Interviewer: A tryptophan on a beta strand stands out at this site on the cell division protein FtsK, from Pseudonocardiaceae. The target sequence is: MDDVEGSTLLADIASIFGADEDKLWSETVVSRLAELRPSVYGPWAEQESKAMAAQLAATLKPYGVRTGQVWGTDSATGKGANRRGITRDDITGAITDGD

The starting design, a 94-residue minibinder, is: DELSEKEFKAAAKEAGRLMKKFTKGDDAAEYERFARRLGNAPPEEAAELAEEMLNIEENDEEETPEEKRLLKKLKKILKKILKYLKKKIKKKNQ

Computed backbone of the complex, before any changes:
């Protein structure tokens, strides 16, 4: 696998956080990545949300980022829930520690 | 097991502490707000929040033993809180 792809992954994830967003569900991350680079991430978004979360978790593991439970609001229902996700700090920390 | 009002207030505070340990994110004010709403909001609102907090996507393969332990504790206390609130709503409607 190309080393540039892993370095691009963390930068891509950091880029899709909105200015006021400090944590995101994995499904949101995957969906935004698929919009950012459809040829690379599009296939990730063609899965059920649980599979999207598993994909992201597996891909981030080599960089020392673990997904965890994130409190969020389901936009379709307006109700709160805990789903797997990450924080911006997880990603910026991994970029810094990637040395 | 039926909670007294004092026990319910303590349980709401404990639920907030468990949420802080269970979920990612560093905003202590968020978890204090959760605890406050559980313990002090109208019982219908607090019950809805407790149900939302119980809406947890479990992933047995990705969860550490500590996360599983916290999940069990959190579920147990939230279910006791919810039982108390539902009885209060039912009595209020009589």
């Amino acid at each position: 696998m190309d080393d540039v792809e892993g370095s691009t992954l963390l930068a891509d994830i950091a880029s899709i956080f909105g200015a006021d967003e400090d944590k995101l569900w994995s499904e949101t991350v995957v969906s935004r990545l698929a919009e950012l680079r459809p040829s690379v991430y599009g296939p990730w978004a063609e899965q059920e949300s649980k599979a999207m979360a598993a994909q992201l978790a597996a891909t981030l593991k080599p960089y020392g980022v673990r997904t965890g439970q994130v409190w969020g609001t389901d936009s379709a229902t307006g109700k709160g829930a805990n789903r797997r996700g990450i924080t911006r700090d997880d990603i910026t920390g991994a970029i810094t520690d990637g040395d | 097991d039926e909670l007294s009002e004092k026990e319910f207030k303590a349980a709401a505070k404990e639920a907030g502490r468990l949420m802080k340990k269970f979920t990612k994110g560093d905003d202590a004010a968020e978890y204090e707000r959760f605890a406050r709403r559980l313990g002090n909001a109208p019982p219908e609102e607090a019950a809805e929040l407790a149900e939302e907090m119980l809406n947890i996507e479990e992933n047995d393969e990705e969860e550490t033993p500590e996360e599983k332990r916290l999940l069990k504790k959190l579920k147990k206390i939230l279910k006791k809180i919810l039982k108390y609130l539902k009885k209060k709503i039912k009595k209020k409607n009589q």

How are its mutations judged?

Designer: Each round is compared with the template, the best design so far. All structures and binding effects here are computed predictions, with no laboratory measurement behind them.

Interviewer: The first round is Lys24Glu. What does that lysine touch?

Designer: From a binder loop, it forms a salt bridge with target Asp90, lies against Gly68 and Thr87, and hydrogen-bonds to the backbones of Arg66 and Gln69. The mutant is predicted to bind much more weakly. No reliable bound arrangement emerges, probably because glutamate turns attraction to Asp90 into repulsion.

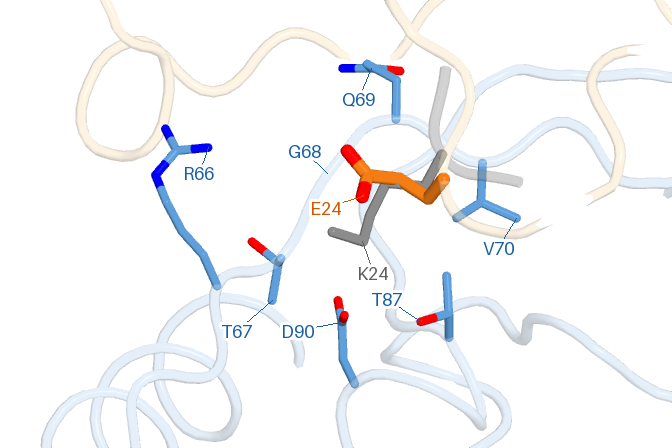
Lys24Glu, with the old side chain gray, the new one orange, and target residues including Arg66, Thr87 and Asp90 blue. Throughout, dashed lines are the polar contacts of just the one model drawn; the description keeps to bonds found in a majority of the models.

Interviewer: What about Glu57Gln?

Designer: This loop glutamate rests against target Arg83 and makes hydrogen bonds involving backbone atoms with Gln69, Asn82 and Arg84. With glutamine, the design is predicted to bind far more tightly, and it becomes the template. Those contacts persist, joined by a hydrogen bond to target Ser49 and packing against Arg84, while binder Phe22 reaches target Asn82. A neutral amide, which can donate hydrogen bonds as well as accept them, seems better suited here.

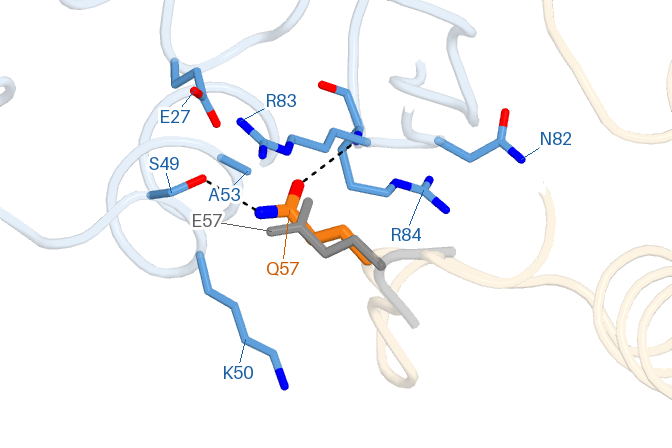
Glu57Gln beside target Ser49, Asn82, Arg83 and Arg84.

Interviewer: And Gln57Met, at the same position?

Designer: It replaces the amide that bonds to target Ser49 and the Arg84 backbone. Much weaker binding is predicted. The binder's placement becomes uncertain, suggesting that similar length cannot substitute for polar contacts.

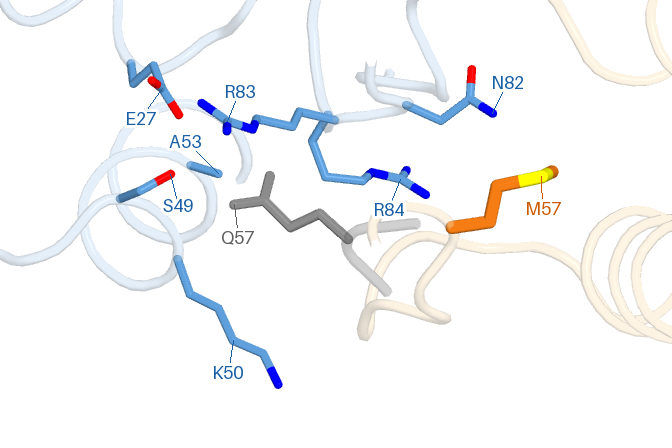
Gln57Met overlaid on the template's pose, near target Ser49, Arg83 and Arg84.

Interviewer: What does Ile56Leu do next door?

Designer: The loop isoleucine only grazes target Gln69 and Asn82. The leucine version is predicted to bind much more weakly. Leucine sits against Asn82, but binder Phe22 and Met53 lose their contacts with that residue. Moving the side chain's branch point may disturb the surrounding fit.

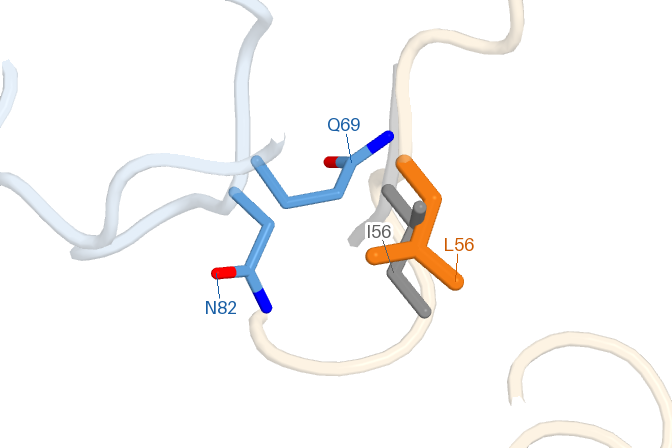
Ile56Leu with target Gln69 and Asn82.

Interviewer: How does Asn55Asp fare?

Designer: This loop asparagine touches target Ala81 and pairs backbone to backbone with Asn82. The mutant is predicted to bind more tightly, so the template now carries Asn55Asp/Glu57Gln. Aspartate keeps both contacts and adds a salt bridge and a backbone hydrogen bond to target Arg83. The likely benefit is a complementary charge with almost no change in shape.

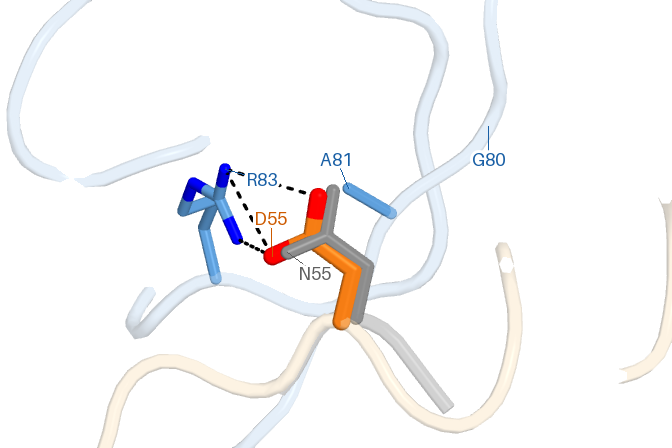
Asn55Asp alongside target Gly80, Ala81 and Arg83.

Interviewer: What about Tyr31Phe, in the binder's second helix?

Designer: The tyrosine just brushes target Lys23. Predicted binding is about the same, and the template stays. Phenylalanine has no lasting target contact, so the hydroxyl apparently contributes little.

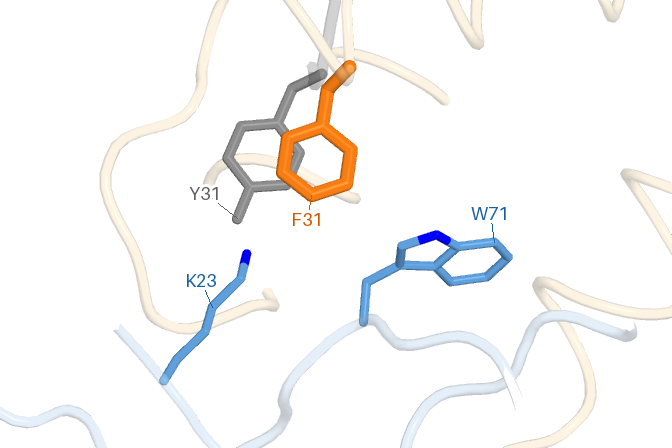
Tyr31Phe near target Lys23 and Trp71.

Interviewer: And shortening a loop side chain with Glu62Asp?

Designer: The glutamate forms a salt bridge with target Arg84 and hydrogen bonds with Arg66 and Thr67. The variant is predicted to bind about as tightly, and is not kept. Aspartate preserves those bonds and touches target Ala57, although binder Glu67 loses its salt bridge to target Arg66. Either acid seems able to serve here.

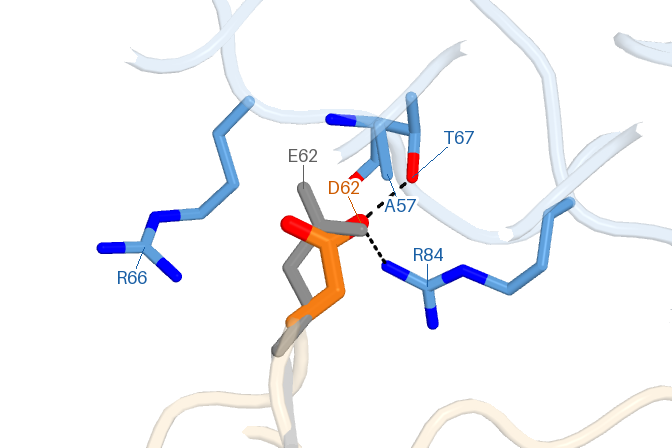
Glu62Asp among target Ala57, Arg66, Thr67 and Arg84.

Interviewer: What happens with Glu58Leu?

Designer: This loop glutamate has only glancing contact with target Lys50 and Gln69. With leucine, the binder is predicted to hold far more weakly. Leucine skims target Arg84, binder Phe22 loses target Asn82, and binder Glu52 loses target Trp71. Binder Met53 trades its hydrogen bond to Asn82 for packing. A hydrophobic residue may shift the loop, with effects well beyond its own contacts.

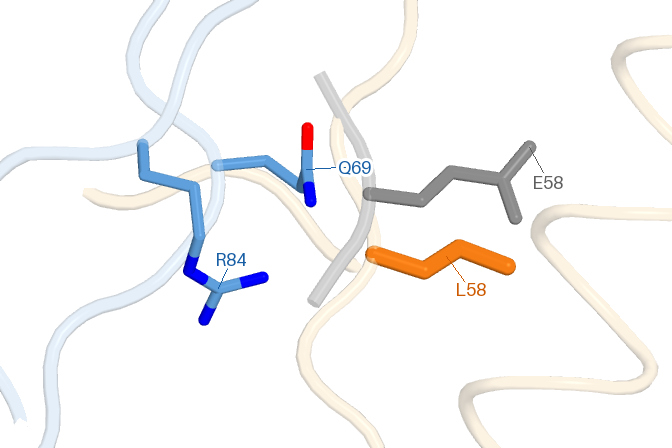
Glu58Leu with target Gln69 and Arg84.

Interviewer: The next round is Ile56Asn. How does it compare?

Designer: In this template, the isoleucine rests against target Asn82. The mutant is predicted to bind much more weakly. It finds no well-defined position on the target, perhaps because a polar side chain cannot support the loop as isoleucine does.

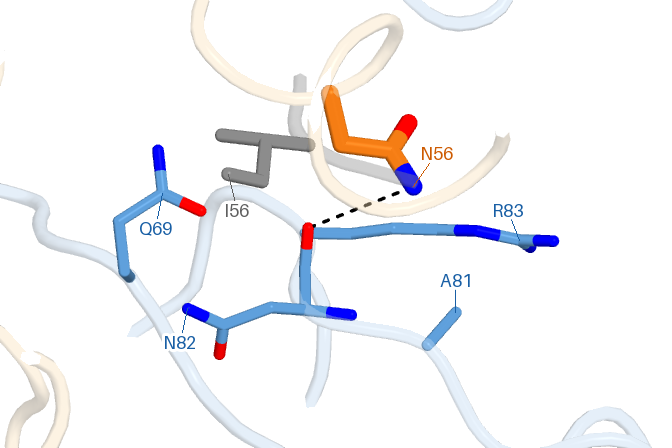
Ile56Asn near target Gln69, Ala81, Asn82 and Arg83.

Interviewer: And Ile56Leu, now that the binder carries Asp55?

Designer: The starting contact is again target Asn82, and again far weaker binding is predicted. Leucine keeps that contact while binder Phe22 and Met53 lose theirs, just as before. Hydrophobicity alone appears insufficient.

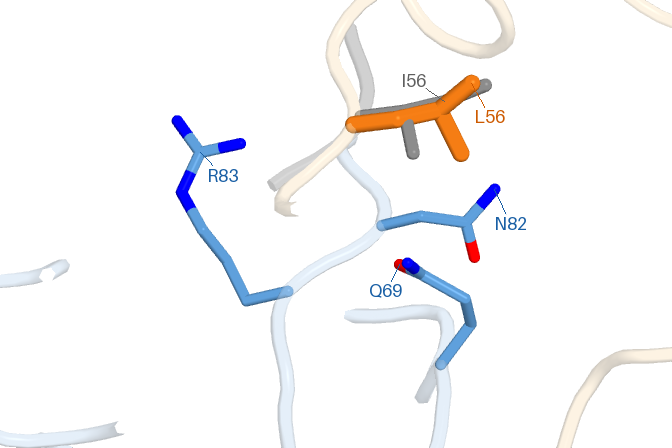
Ile56Leu beside target Gln69, Asn82 and Arg83.

Interviewer: What does Gly25Glu change?

Designer: The loop glycine scarcely reaches target Thr87. Predicted binding holds level, leaving the template as it is. The new glutamate forms a salt bridge with target Lys23, but binder Glu30 loses its own, so one pairing probably just replaces another.

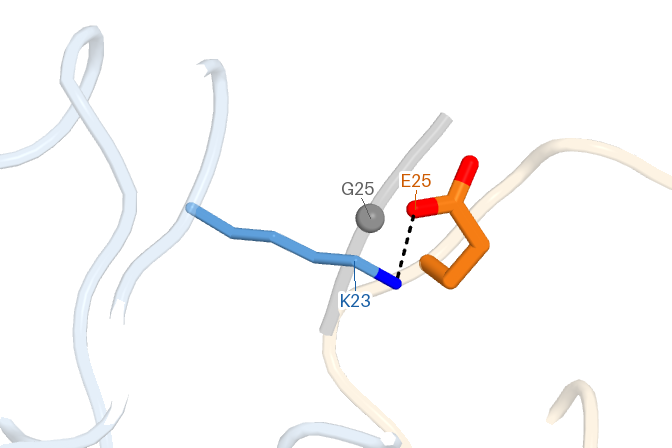
Gly25Glu with target Lys23.

Interviewer: How about Met19Leu, in the first helix?

Designer: The methionine lies against target Trp71. This design is predicted to bind more weakly. Leucine loses the ring and only brushes target Asn82, which binder Phe22 no longer contacts, although binder Glu62 gains packing against target Arg66. Methionine's longer, flexible chain probably reaches the tryptophan better.

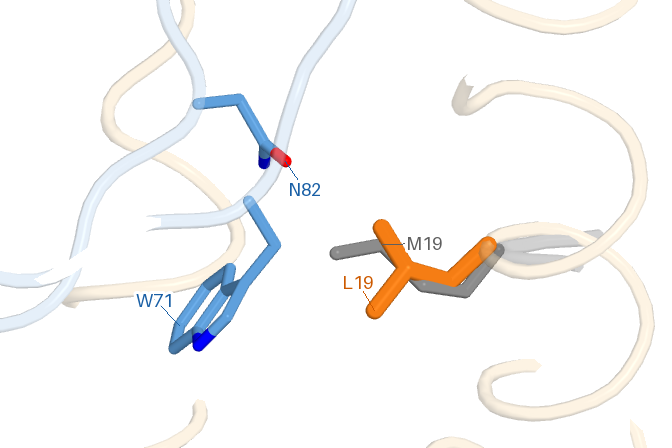
Met19Leu near target Trp71 and Asn82.

Interviewer: What comes of Ile56Arg?

Designer: It puts a long, charged side chain where isoleucine meets target Asn82. The prediction is much weaker binding, with no dependable arrangement of the complex. Arginine plausibly fits poorly in a place suited to a compact, branched residue.

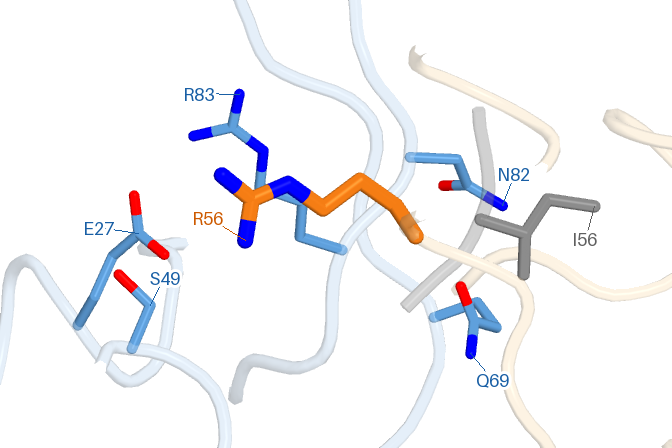
Ile56Arg with target Glu27, Ser49, Gln69, Asn82 and Arg83.

Interviewer: And Gly25Asn?

Designer: The glycine has only its faint contact with target Thr87. The mutant is predicted to bind about equally well and is not carried forward. Asparagine finds no regular partner. Together with the glutamate result, this suggests that the loop does not depend on glycine's flexibility.

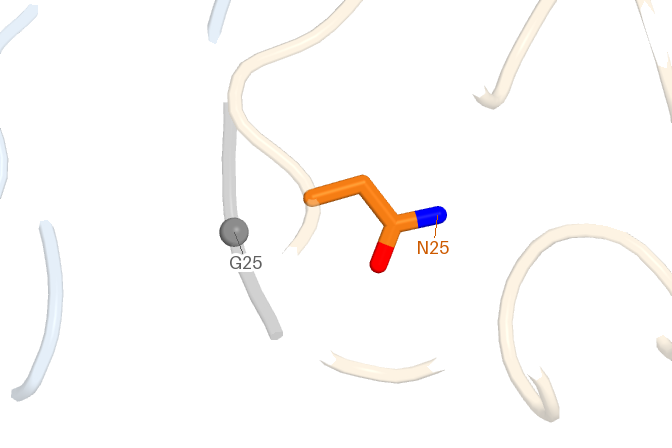
Gly25Asn, with no target residue close enough to be drawn.

Interviewer: What about Leu49Ile, in the third helix?

Designer: The leucine is among the side chains around target Trp71. Predicted binding is essentially unchanged, and the template stands. Isoleucine makes no persistent target contact, so this particular contact with the ring looks dispensable.

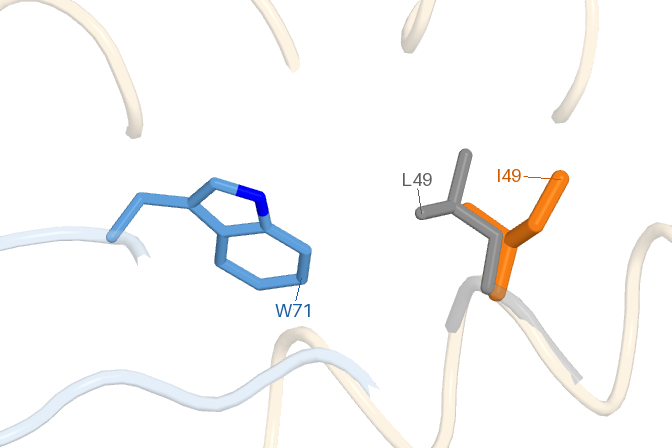
Leu49Ile beside target Trp71.

Interviewer: In the same helix, what does Glu52Lys do?

Designer: The glutamate fits against target Trp71, Lys79 and Gly80, and hydrogen-bonds to the Gly80 backbone. With its charge reversed, the design is predicted to bind far more weakly. Lysine merely grazes target Gly80 and Asn82, and binder Phe22 and Thr23 lose their packing against target Gln69, though Phe22 gains a backbone bond there. Losing the hydrogen bond acceptor and placing a positive charge near Lys79 are both plausible causes.

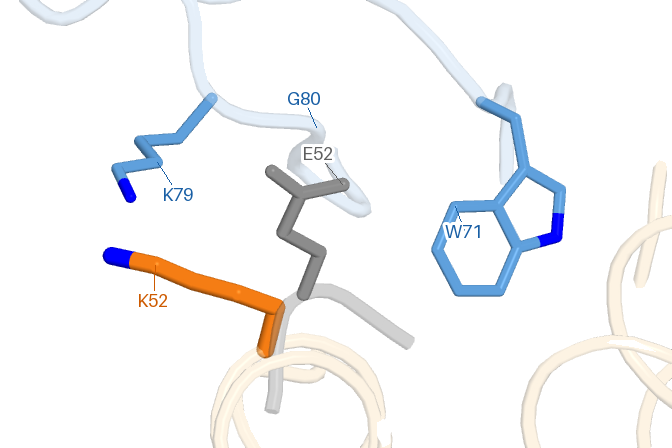
Glu52Lys with target Trp71, Lys79 and Gly80.

Interviewer: And Glu30Lys, in the second helix?

Designer: That glutamate forms a salt bridge with target Lys23. No real change in binding is predicted, so the template remains. The new lysine sits near a like charge, but binder Asp26 takes over the bridge. Binder Lys30 and Tyr31 also meet target Trp71 as binder Leu49 and Glu52 leave it. These exchanges may cancel out.

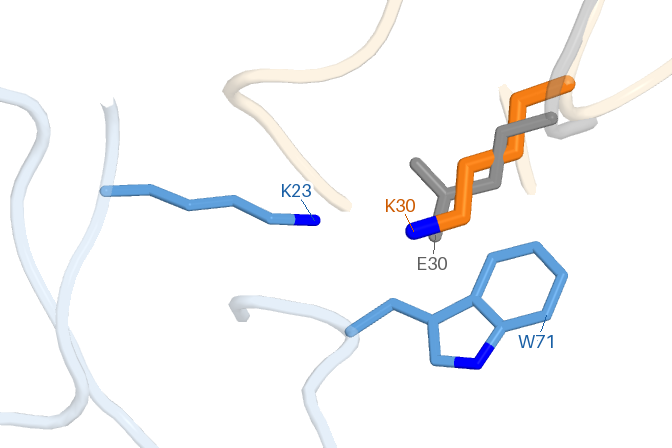
Glu30Lys near target Lys23 and Trp71.

Interviewer: How does Ile56Ser turn out?

Designer: A small polar residue replaces the isoleucine lying against target Asn82. The variant is predicted to bind much more weakly, and its placement is unresolved. Since leucine, asparagine and arginine also fare badly, the loop may need a hydrophobic side chain branched close to the backbone. Isoleucine's modest target contact does not by itself explain this sensitivity.

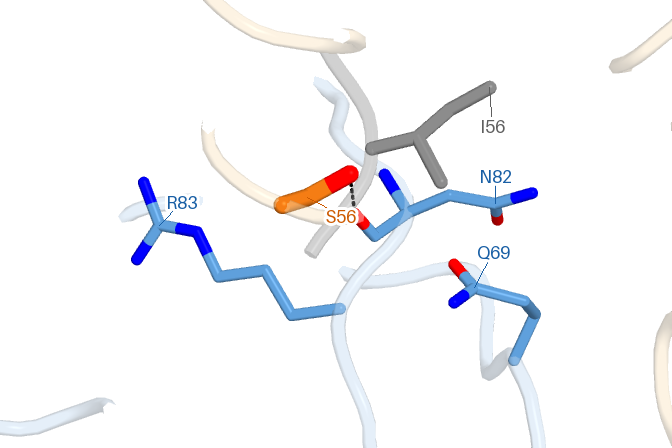
Ile56Ser beside target Gln69, Asn82 and Arg83.

Interviewer: Which design is best overall?

Designer: Asn55Asp/Glu57Gln, which is predicted to bind far more tightly than the start, with a confidently modelled interface. Its sequence is: DELSEKEFKAAAKEAGRLMKKFTKGDDAAEYERFARRLGNAPPEEAAELAEEMLDIQENDEEETPEEKRLLKKLKKILKKILKYLKKKIKKKNQ

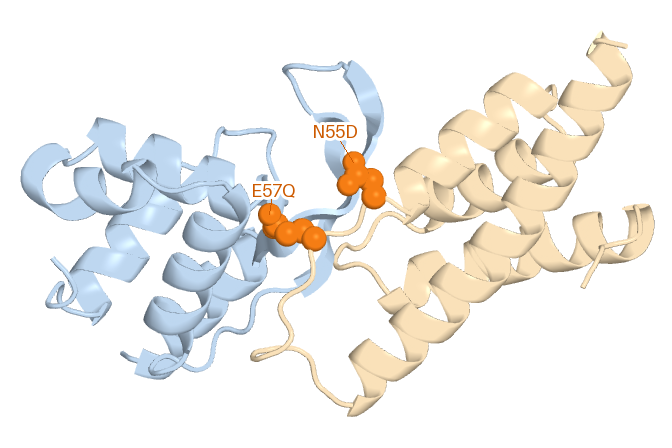
The whole final complex, with the target pale blue, the binder pale orange, and the Asn55Asp/Glu57Gln side chains as orange spheres.

Interviewer: So what does this target want from a binder?

Designer: The predictions favor a loop that pairs with the backbone of target Asn82. In that binder loop, they favor aspartate at 55 for target Arg83, isoleucine at 56, glutamine at 57 for target Ser49 and Arg84, and glutamate over leucine at 58. Elsewhere, they favor a positive binder Lys24 facing target Asp90, a flexible binder Met19 against target Trp71, and an acidic binder Glu52 beside target Lys79 and Gly80.

Binder positions 25, 30, 31 and 49 tolerate the mutations tried, and either acid suits 62. The predictions argue against reversing the charge at 24 or 52, putting methionine at 57 or leucine at 19, and assuming that a residue like binder Ile56 or Glu58 is free to change because it touches so little of the target.